# Varying a minibinder against ribonuclease P protein component 2

The target is ribonuclease P protein component 2 from Methanosarcinales.

Target sequence: MKILPPTLREKKRYLTVEIMKDGRINRDRFLRALQDSIKDLFGDVGLSETGLRLLHFDGTRAVVRCTPKMVWAVRAGIATITQIDGVKVSVRVIGIGGTVRSVMEKYVETGSENMSLQLLK

Starting binder sequence: MEAKERKEEYTPLANEEADEFLDYYKNKMIESGSEYFKNIYEKLLIKFKKRLQVLRDMMKKIEQ

Predicted starting complex, target first:
């Protein structure tokens, strides 16, 4: 009947986000702006379907979690944020992975400043 | 390599990214025939124009 174990179901996707900004923004303002952006494009049901969760935010990098089905919607919501409370921003997904550890190690913890400015073109 | 040169590369990359999103949702609109995806596509056209302007504004400030 089943070929694969159920534990491979319900995978999440983790997106590392780079934030270019001309001012200061905090975690709650970023999260609300992302939720609002996704809601504007995809409606309340679309936002709910993302399973969106903000796992890391330091001002220039963030890590968000979503369902695999909604990765494109979350990416679009991220790419279309242009301001947060009057602060001009440009926000991009710079990495996608299947675990928090992989995206944190590759895109956030070490060399991230250099990677975002020089290597992640 | 100066920050100025990196800034000049960022805008072309952002435009390529925008084209990728526009193609994706255009195909969803075609596949589904739905107003839902048409509305998303049309919103993205407007929003990516705004993003390009914001990028240009931020890059101008850095050049100062």
């Amino acid at each position: 009947m089943k070929i694969l174990p159920p534990t491979l179901r319900e995978k999440k996707r983790y997106l590392t986000v780079e934030i270019m900004k001309d001012g200061r923004i905090n975690r709650d303002r970023f999260l609300r702006a992302l939720q609002d952006s996704i809601k504007d494009l995809f409606g309340d049901v679309g936002l709910s379907e993302t399973g969106l969760r903000l796992l890391h935010f330091d001002g220039t990098r963030a890590v968000v979690r979503c369902t695999p089905k909604m990765v494109w919607a979350v990416r679009a919501g991220i790419a279309t944020i242009t301001q947060i409370d009057g602060v001009k921003v440009s926000v991009r997904v710079i990495g996608i992975g299947g675990t928090v550890r992989s995206v944190m190690e590759k895109y956030v913890e070490t060399g991230s400043e250099n990677m975002s400015l020089q290597l992640l073109k | 390599m100066e920050a100025k040169e990196r800034k000049e590369e960022y805008t072309p990359l952002a435009n390529e990214e925008a084209d990728e999103f526009l193609d994706y949702y255009k195909n969803k609109m075609i596949e589904s025939g739905s107003e839902y995806f048409k509305n998303i596509y049309e919103k993205l056209l407007i929003k990516f124009k705004k993003r390009l302007q914001v990028l240009r504004d931020m890059m101008k400030k850095i050049e100062q």

All structures and binding outcomes here come from computation, not measurement.

## Round 1: asparagine in place of Tyr10

Tyr10, on the binder's first helix, lies against target Met20 and Arg92 and hydrogen-bonds to Ser90. With asparagine, predicted binding is unchanged, and the start remains the running best. The shorter side chain loses these contacts, and binder Met59 leaves Met20, so the contacts alone don't explain the tolerance.

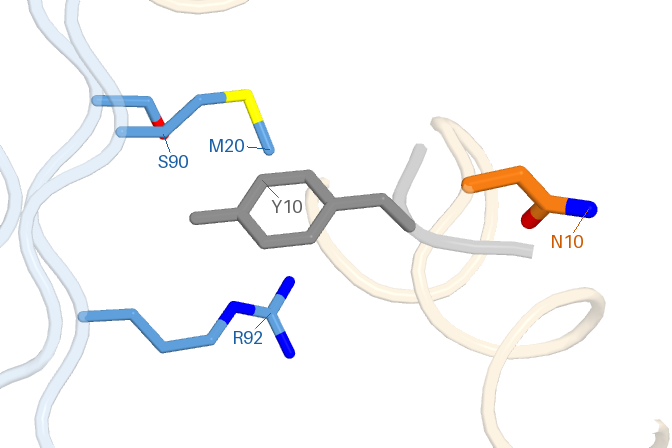
Asparagine (orange) in place of Tyr10 (gray), with target Met20, Ser90 and Arg92 in blue. Dashes in these pictures mark polar contacts in a single prediction; some don't hold up in repeat predictions, and the text doesn't count them.

## Round 2: arginine in place of Leu52

Leu52, on the second helix, makes no lasting contact with the target. Arginine improves predicted binding and is carried forward. It has no steady partner either, but binder Glu17 gains a salt bridge to target Arg92, while binder Arg51 comes near that same positive charge. The benefit is probably indirect.

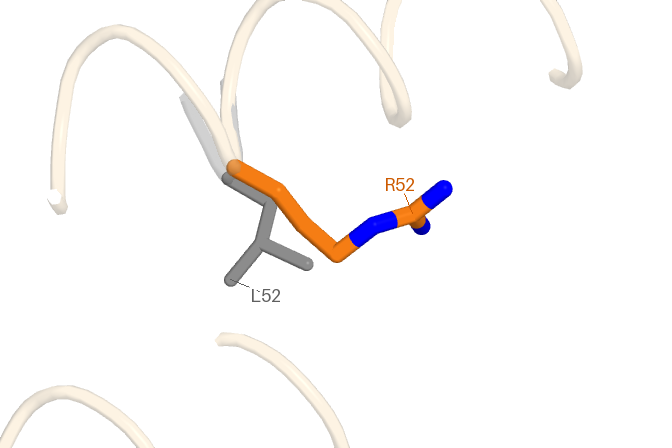
Arginine in place of Leu52, with no target residue near enough to show.

## Round 3: phenylalanine in place of Tyr25

Tyr25, on the first helix, rests against target Phe42. Removing its hydroxyl reduces predicted binding, so tyrosine stays. The ring still meets Phe42, but binder Glu17 loses its salt bridge and Glu20 leaves target Trp72. Binder Leu13 now touches target Arg92, and binder Arg51 is no longer near it. The cost may come from these wider shifts.

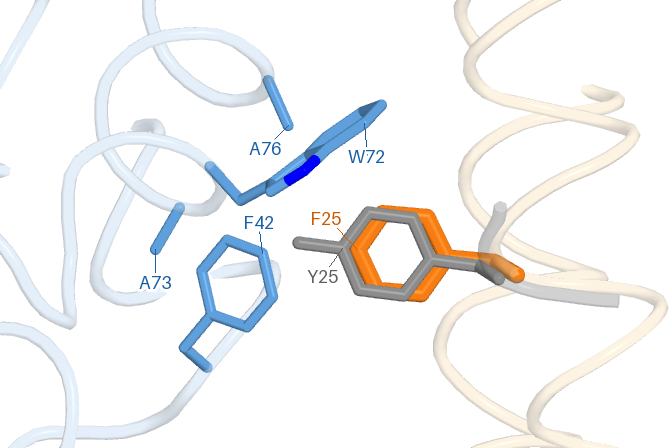
Phenylalanine in place of Tyr25, with target Phe42, Trp72, Ala73 and Ala76.

## Round 4: isoleucine in place of Phe21

From the first helix, Phe21 covers Trp72, Arg75, Ala76 and Ala79 on a target helix. Predicted binding is improved with isoleucine, which joins the running best. It keeps all but Ala79. Binder Tyr10 gains target Glu18, and binder Leu13 and Glu17 settle against target Arg92, which loses both its salt bridge and its proximity to binder Arg51. A smaller hydrophobic group may let the helix seat better.

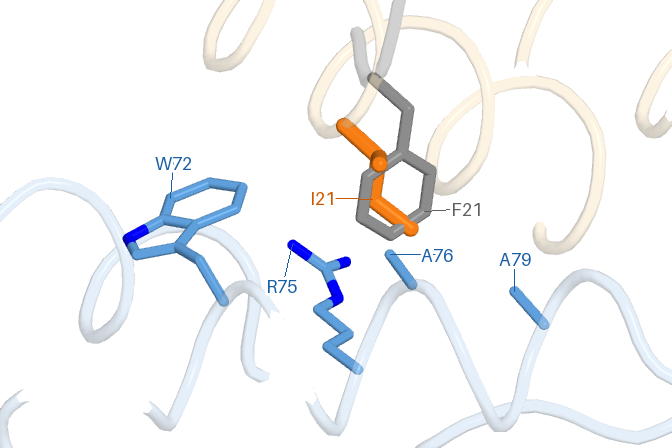
Isoleucine in place of Phe21, with target Trp72, Arg75, Ala76 and Ala79.

## Round 5: phenylalanine in place of Tyr24

Tyr24, on the first helix, leans on target Trp72. Phenylalanine leaves predicted binding unchanged and is not kept. The contact persists, suggesting that it needs only the ring.

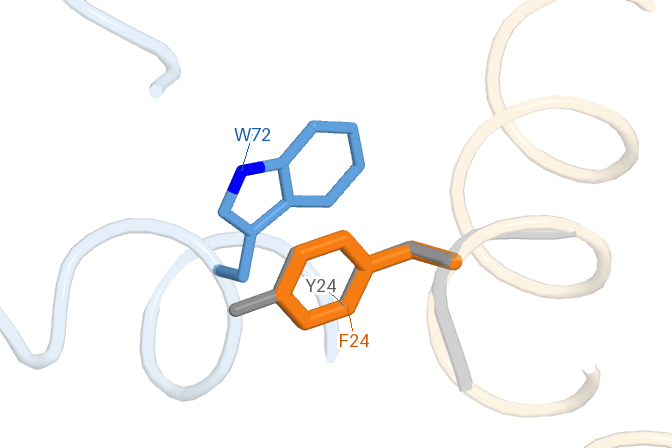
Phenylalanine in place of Tyr24, beside target Trp72.

## Round 6: lysine in place of Arg6

In the running best, Arg6, early in the first helix, sits near the like charge of target Arg61. Predicted binding is unchanged with lysine, so arginine stays. Lysine is also positive and remains near Arg61, presumably preserving any repulsion.

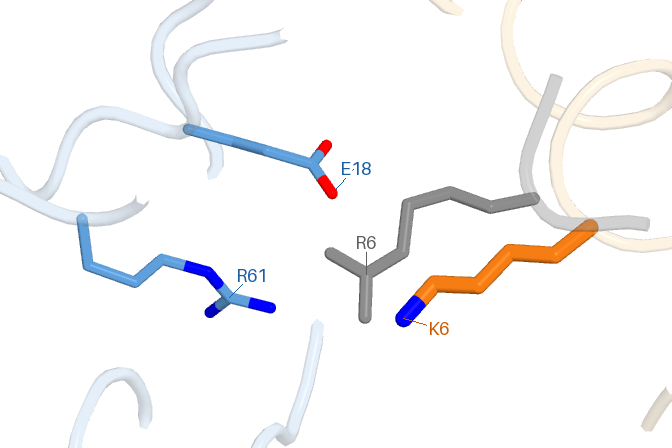
Lysine in place of Arg6, with target Glu18 and Arg61.

## Round 7: methionine in place of Lys50

Lys50, on the second helix, contacts Thr82 in a target loop. The change makes no appreciable difference to predicted binding and is dropped. Methionine only grazes Thr82, so its added hydrophobicity seems to find little use.

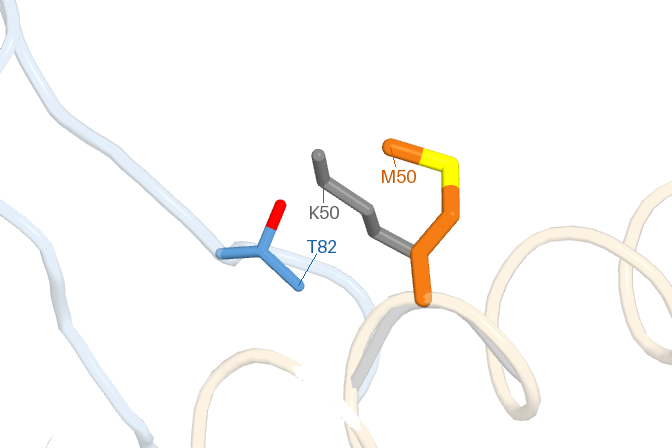
Methionine in place of Lys50, near target Thr82.

## Round 8: histidine in place of Glu20

Glu20, on the first helix, touches target Trp72 and forms a salt bridge with Arg75. Predicted binding holds level, and glutamate is retained. Histidine keeps the Trp72 contact without the bridge, which suggests that this charge pair adds little on balance.

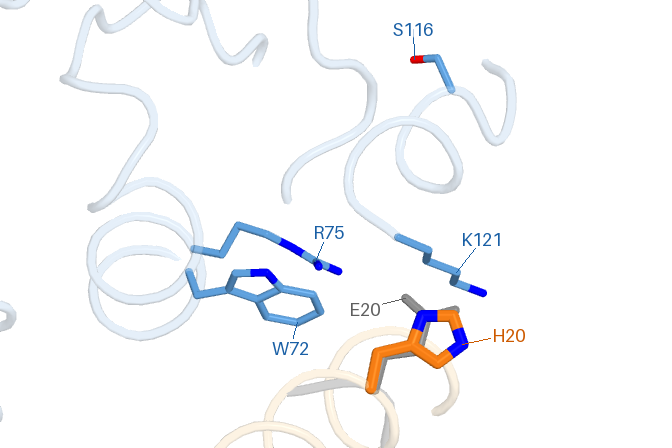
Histidine in place of Glu20, with target Trp72, Arg75, Ser116 and Lys121.

## Round 9: valine in place of Phe48

The second helix sets Phe48 against target Ala79 and Thr80. With valine, predicted binding is unchanged, and the running best stands. Valine makes no steady contact, and binder Ile21 loses target Trp72. Why these losses cost so little is unclear.

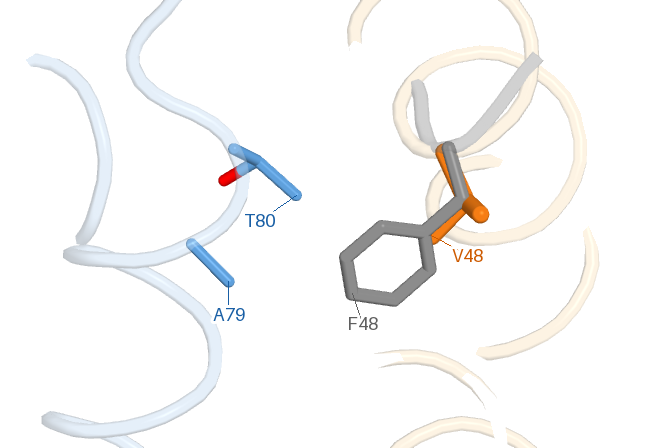
Valine in place of Phe48, with target Ala79 and Thr80.

## Round 10: threonine in place of Val54

Val54, on the second helix, meets the target loop residues Thr82 and Lys88. Threonine leaves predicted binding where it was and is set aside. It keeps both contacts, probably because its branched shape closely matches valine's.

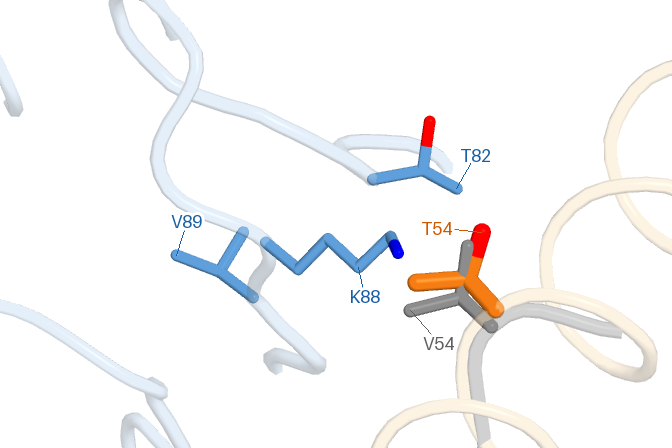
Threonine in place of Val54, with target Thr82, Lys88 and Val89.

## Round 11: glutamine in place of Leu13

Leu13, on the first helix, lies along target Arg92. Predicted binding is unchanged, so leucine remains. Glutamine holds the contact and adds a hydrogen bond to Arg92, which may only repay the cost of taking polar groups out of water.

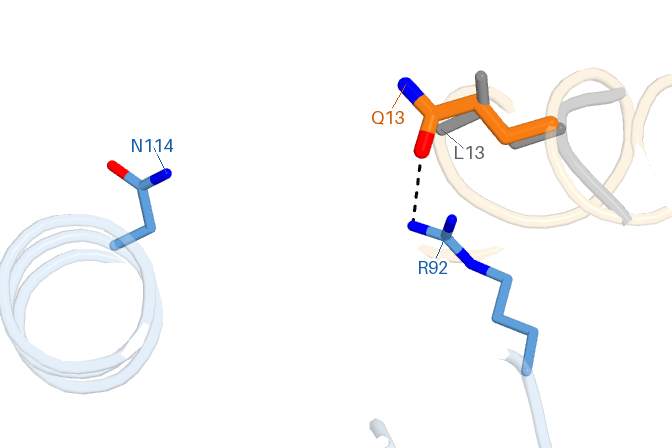
Glutamine in place of Leu13, with target Arg92 and Asn114.

## Round 12: tyrosine in place of Glu16

Glu16, on the first helix, has no regular partner on the target. Tyrosine leaves predicted binding unchanged and is not adopted. The ring finds no partner either, so the extra bulk apparently goes unused.

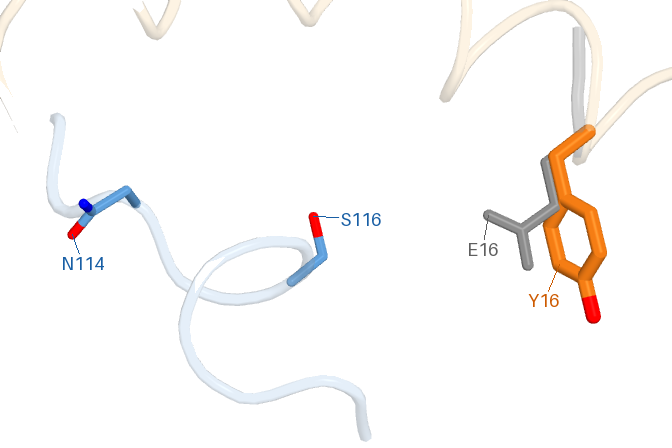
Tyrosine in place of Glu16, with target Asn114 and Ser116.

## Round 13: leucine in place of Lys7

Lys7, early in the first helix, does not consistently touch the target. Predicted binding is improved, and leucine enters the running best. It rests on Met20 in a target strand, while binder Tyr10 gains a hydrogen bond to the backbone of target Arg92 and binder Arg51 gains one to target Ser90. A hydrophobic partner for the methionine may steady the binder against these strands.

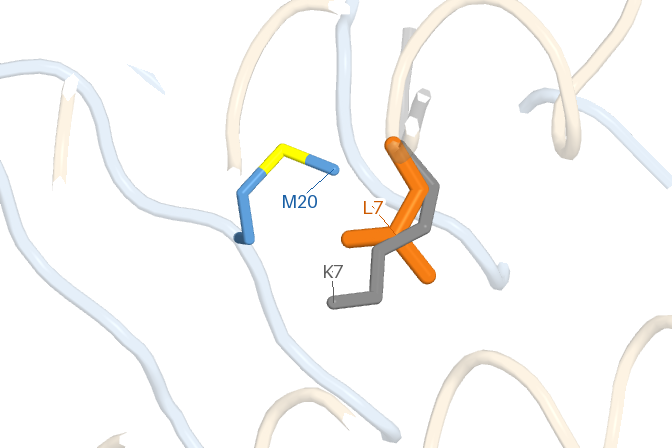
Leucine in place of Lys7, beside target Met20.

## Round 14: phenylalanine in place of Tyr10

Binder Tyr10 now contacts target Glu18, Met20, Ser90 and Arg92, hydrogen-bonding to the Ser90 side chain and the backbone of Ser90, Val91 and Arg92. Predicted binding is unchanged with phenylalanine, and tyrosine stays. The ring keeps its neighbours and also lies against Val91, so the lost hydrogen bonds appear to bring little net gain.

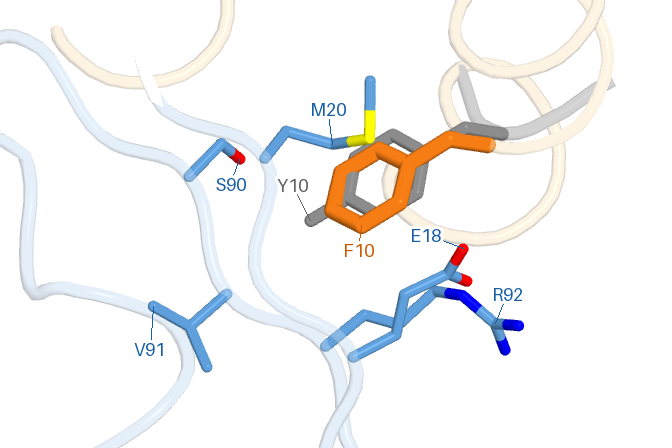
Phenylalanine in place of Tyr10, with target Glu18, Met20, Ser90, Val91 and Arg92.

## Round 15: lysine in place of Arg6

With Leu7 beside it, binder Arg6 only brushes target Met115. Lysine again leaves predicted binding unchanged and is not kept. It reaches target Met20, perhaps adding little because Leu7 and Tyr10 are already there.

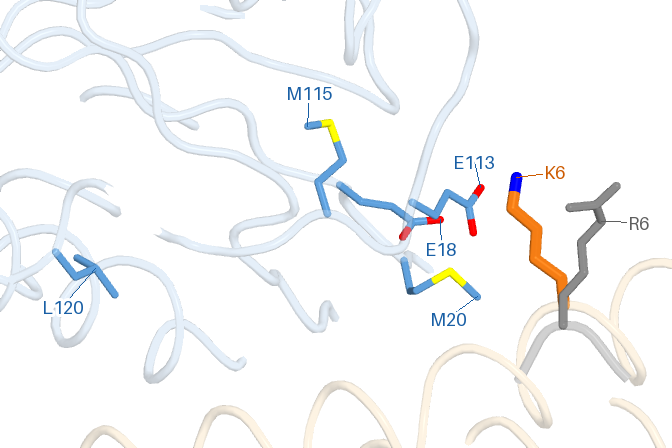
Lysine in place of Arg6, with target Glu18, Met20, Glu113, Met115 and Leu120.

## Round 16: alanine in place of Leu44

Leu44, on the second helix, sits against target Leu41. Predicted binding stays level, and the running best keeps leucine. Alanine scarcely reaches Leu41, and binder Val54 loses target Thr82. Binder Lys43 and Lys47 may cover Leu41 well enough.

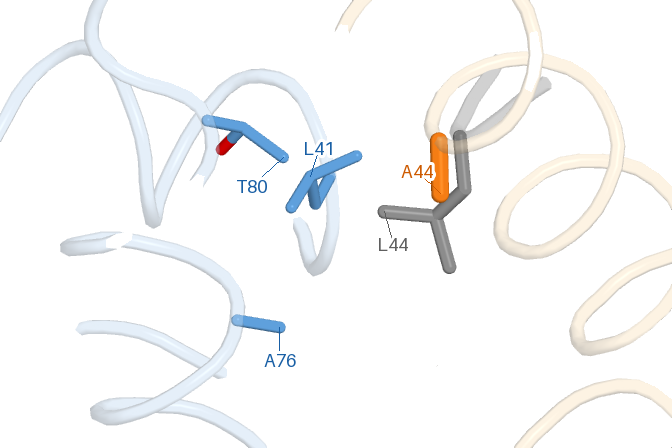
Alanine in place of Leu44, with target Leu41, Ala76 and Thr80.

## Round 17: phenylalanine in place of Tyr25

Binder Tyr25 now touches target Phe42 and Trp72 and hydrogen-bonds to the backbone of Ala73. Predicted binding is unchanged, and tyrosine is retained. Phenylalanine keeps both aromatic contacts but loses the bond. Since the same change reduces predicted binding in round 3, its effect seems to depend on the surrounding sequence.

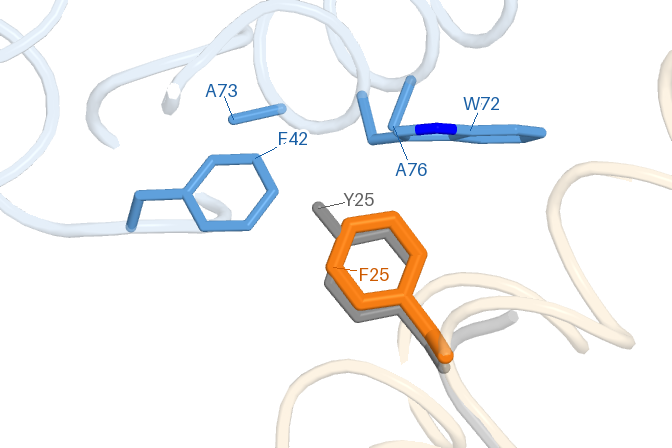
Phenylalanine in place of Tyr25, with target Phe42, Trp72, Ala73 and Ala76.

## Round 18: asparagine in place of Arg51

From the second helix, Arg51 touches target Ala79 and hydrogen-bonds to Ser90 and to the backbone of Ala79 and Val91. Asparagine leaves predicted binding unchanged and is not carried forward. Only the Ser90 bond survives, and binder Glu17 loses target Arg92 and the Val93 backbone. The contacts don't account for this tolerance.

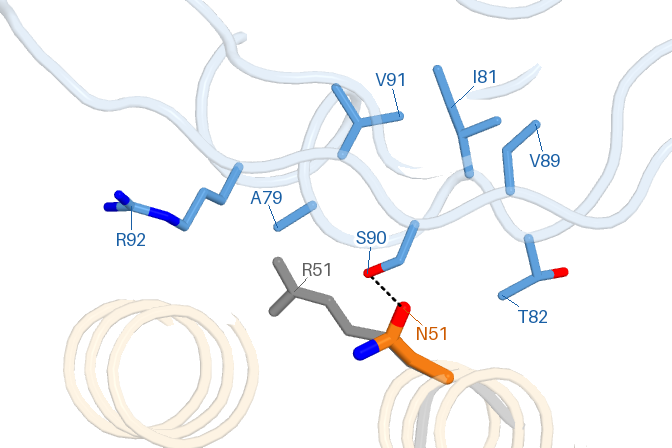
Asparagine in place of Arg51, with target Ala79, Ile81, Thr82, Val89, Ser90, Val91 and Arg92.

## The design with Leu7, Ile21 and Arg52

The best design overall is: MEAKERLEEYTPLANEEADEILDYYKNKMIESGSEYFKNIYEKLLIKFKKRRQVLRDMMKKIEQ

It carries leucine in place of Lys7, isoleucine in place of Phe21 and arginine in place of Leu52. Its predicted binding is far better than the start's, and its interface is modelled with confidence.

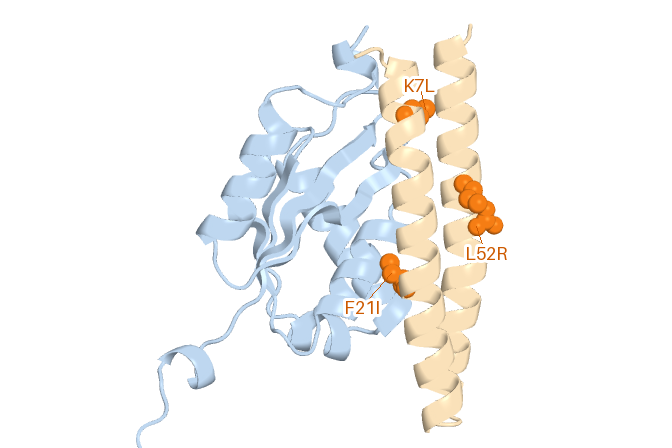
The final complex, with the target pale blue, the binder pale orange, and binder Leu7, Ile21 and Arg52 as orange spheres.

## What this target wants from a binder

The predictions favor hydrophobic side chains at two sites on the first helix: leucine at position 7 for target Met20, and isoleucine over phenylalanine at 21 for target Trp72, Arg75 and Ala76. They also favor arginine over leucine at 52, although it makes no steady contact.

Around these, binder rings at 24 and 25 cover target Trp72 and Phe42, and binder Tyr10 lies across the target's strands. On the second helix, Lys43 and Lys47 pair with target Asp40, Asp57 with target Lys88, and Lys61 with target Asp22, though no round tests these pairs. Binder positions 10, 20, 44, 48 and 51 each tolerate lost contacts singly, which may not hold in combination.

The predictions argue against lysine at 7 and make tyrosine the safer choice at 25, where removing the hydroxyl is at best neutral. They offer no reward for an extra hydrogen bond at 13, or for hydrophobic groups at 16 and 50 that find little of the target to rest on.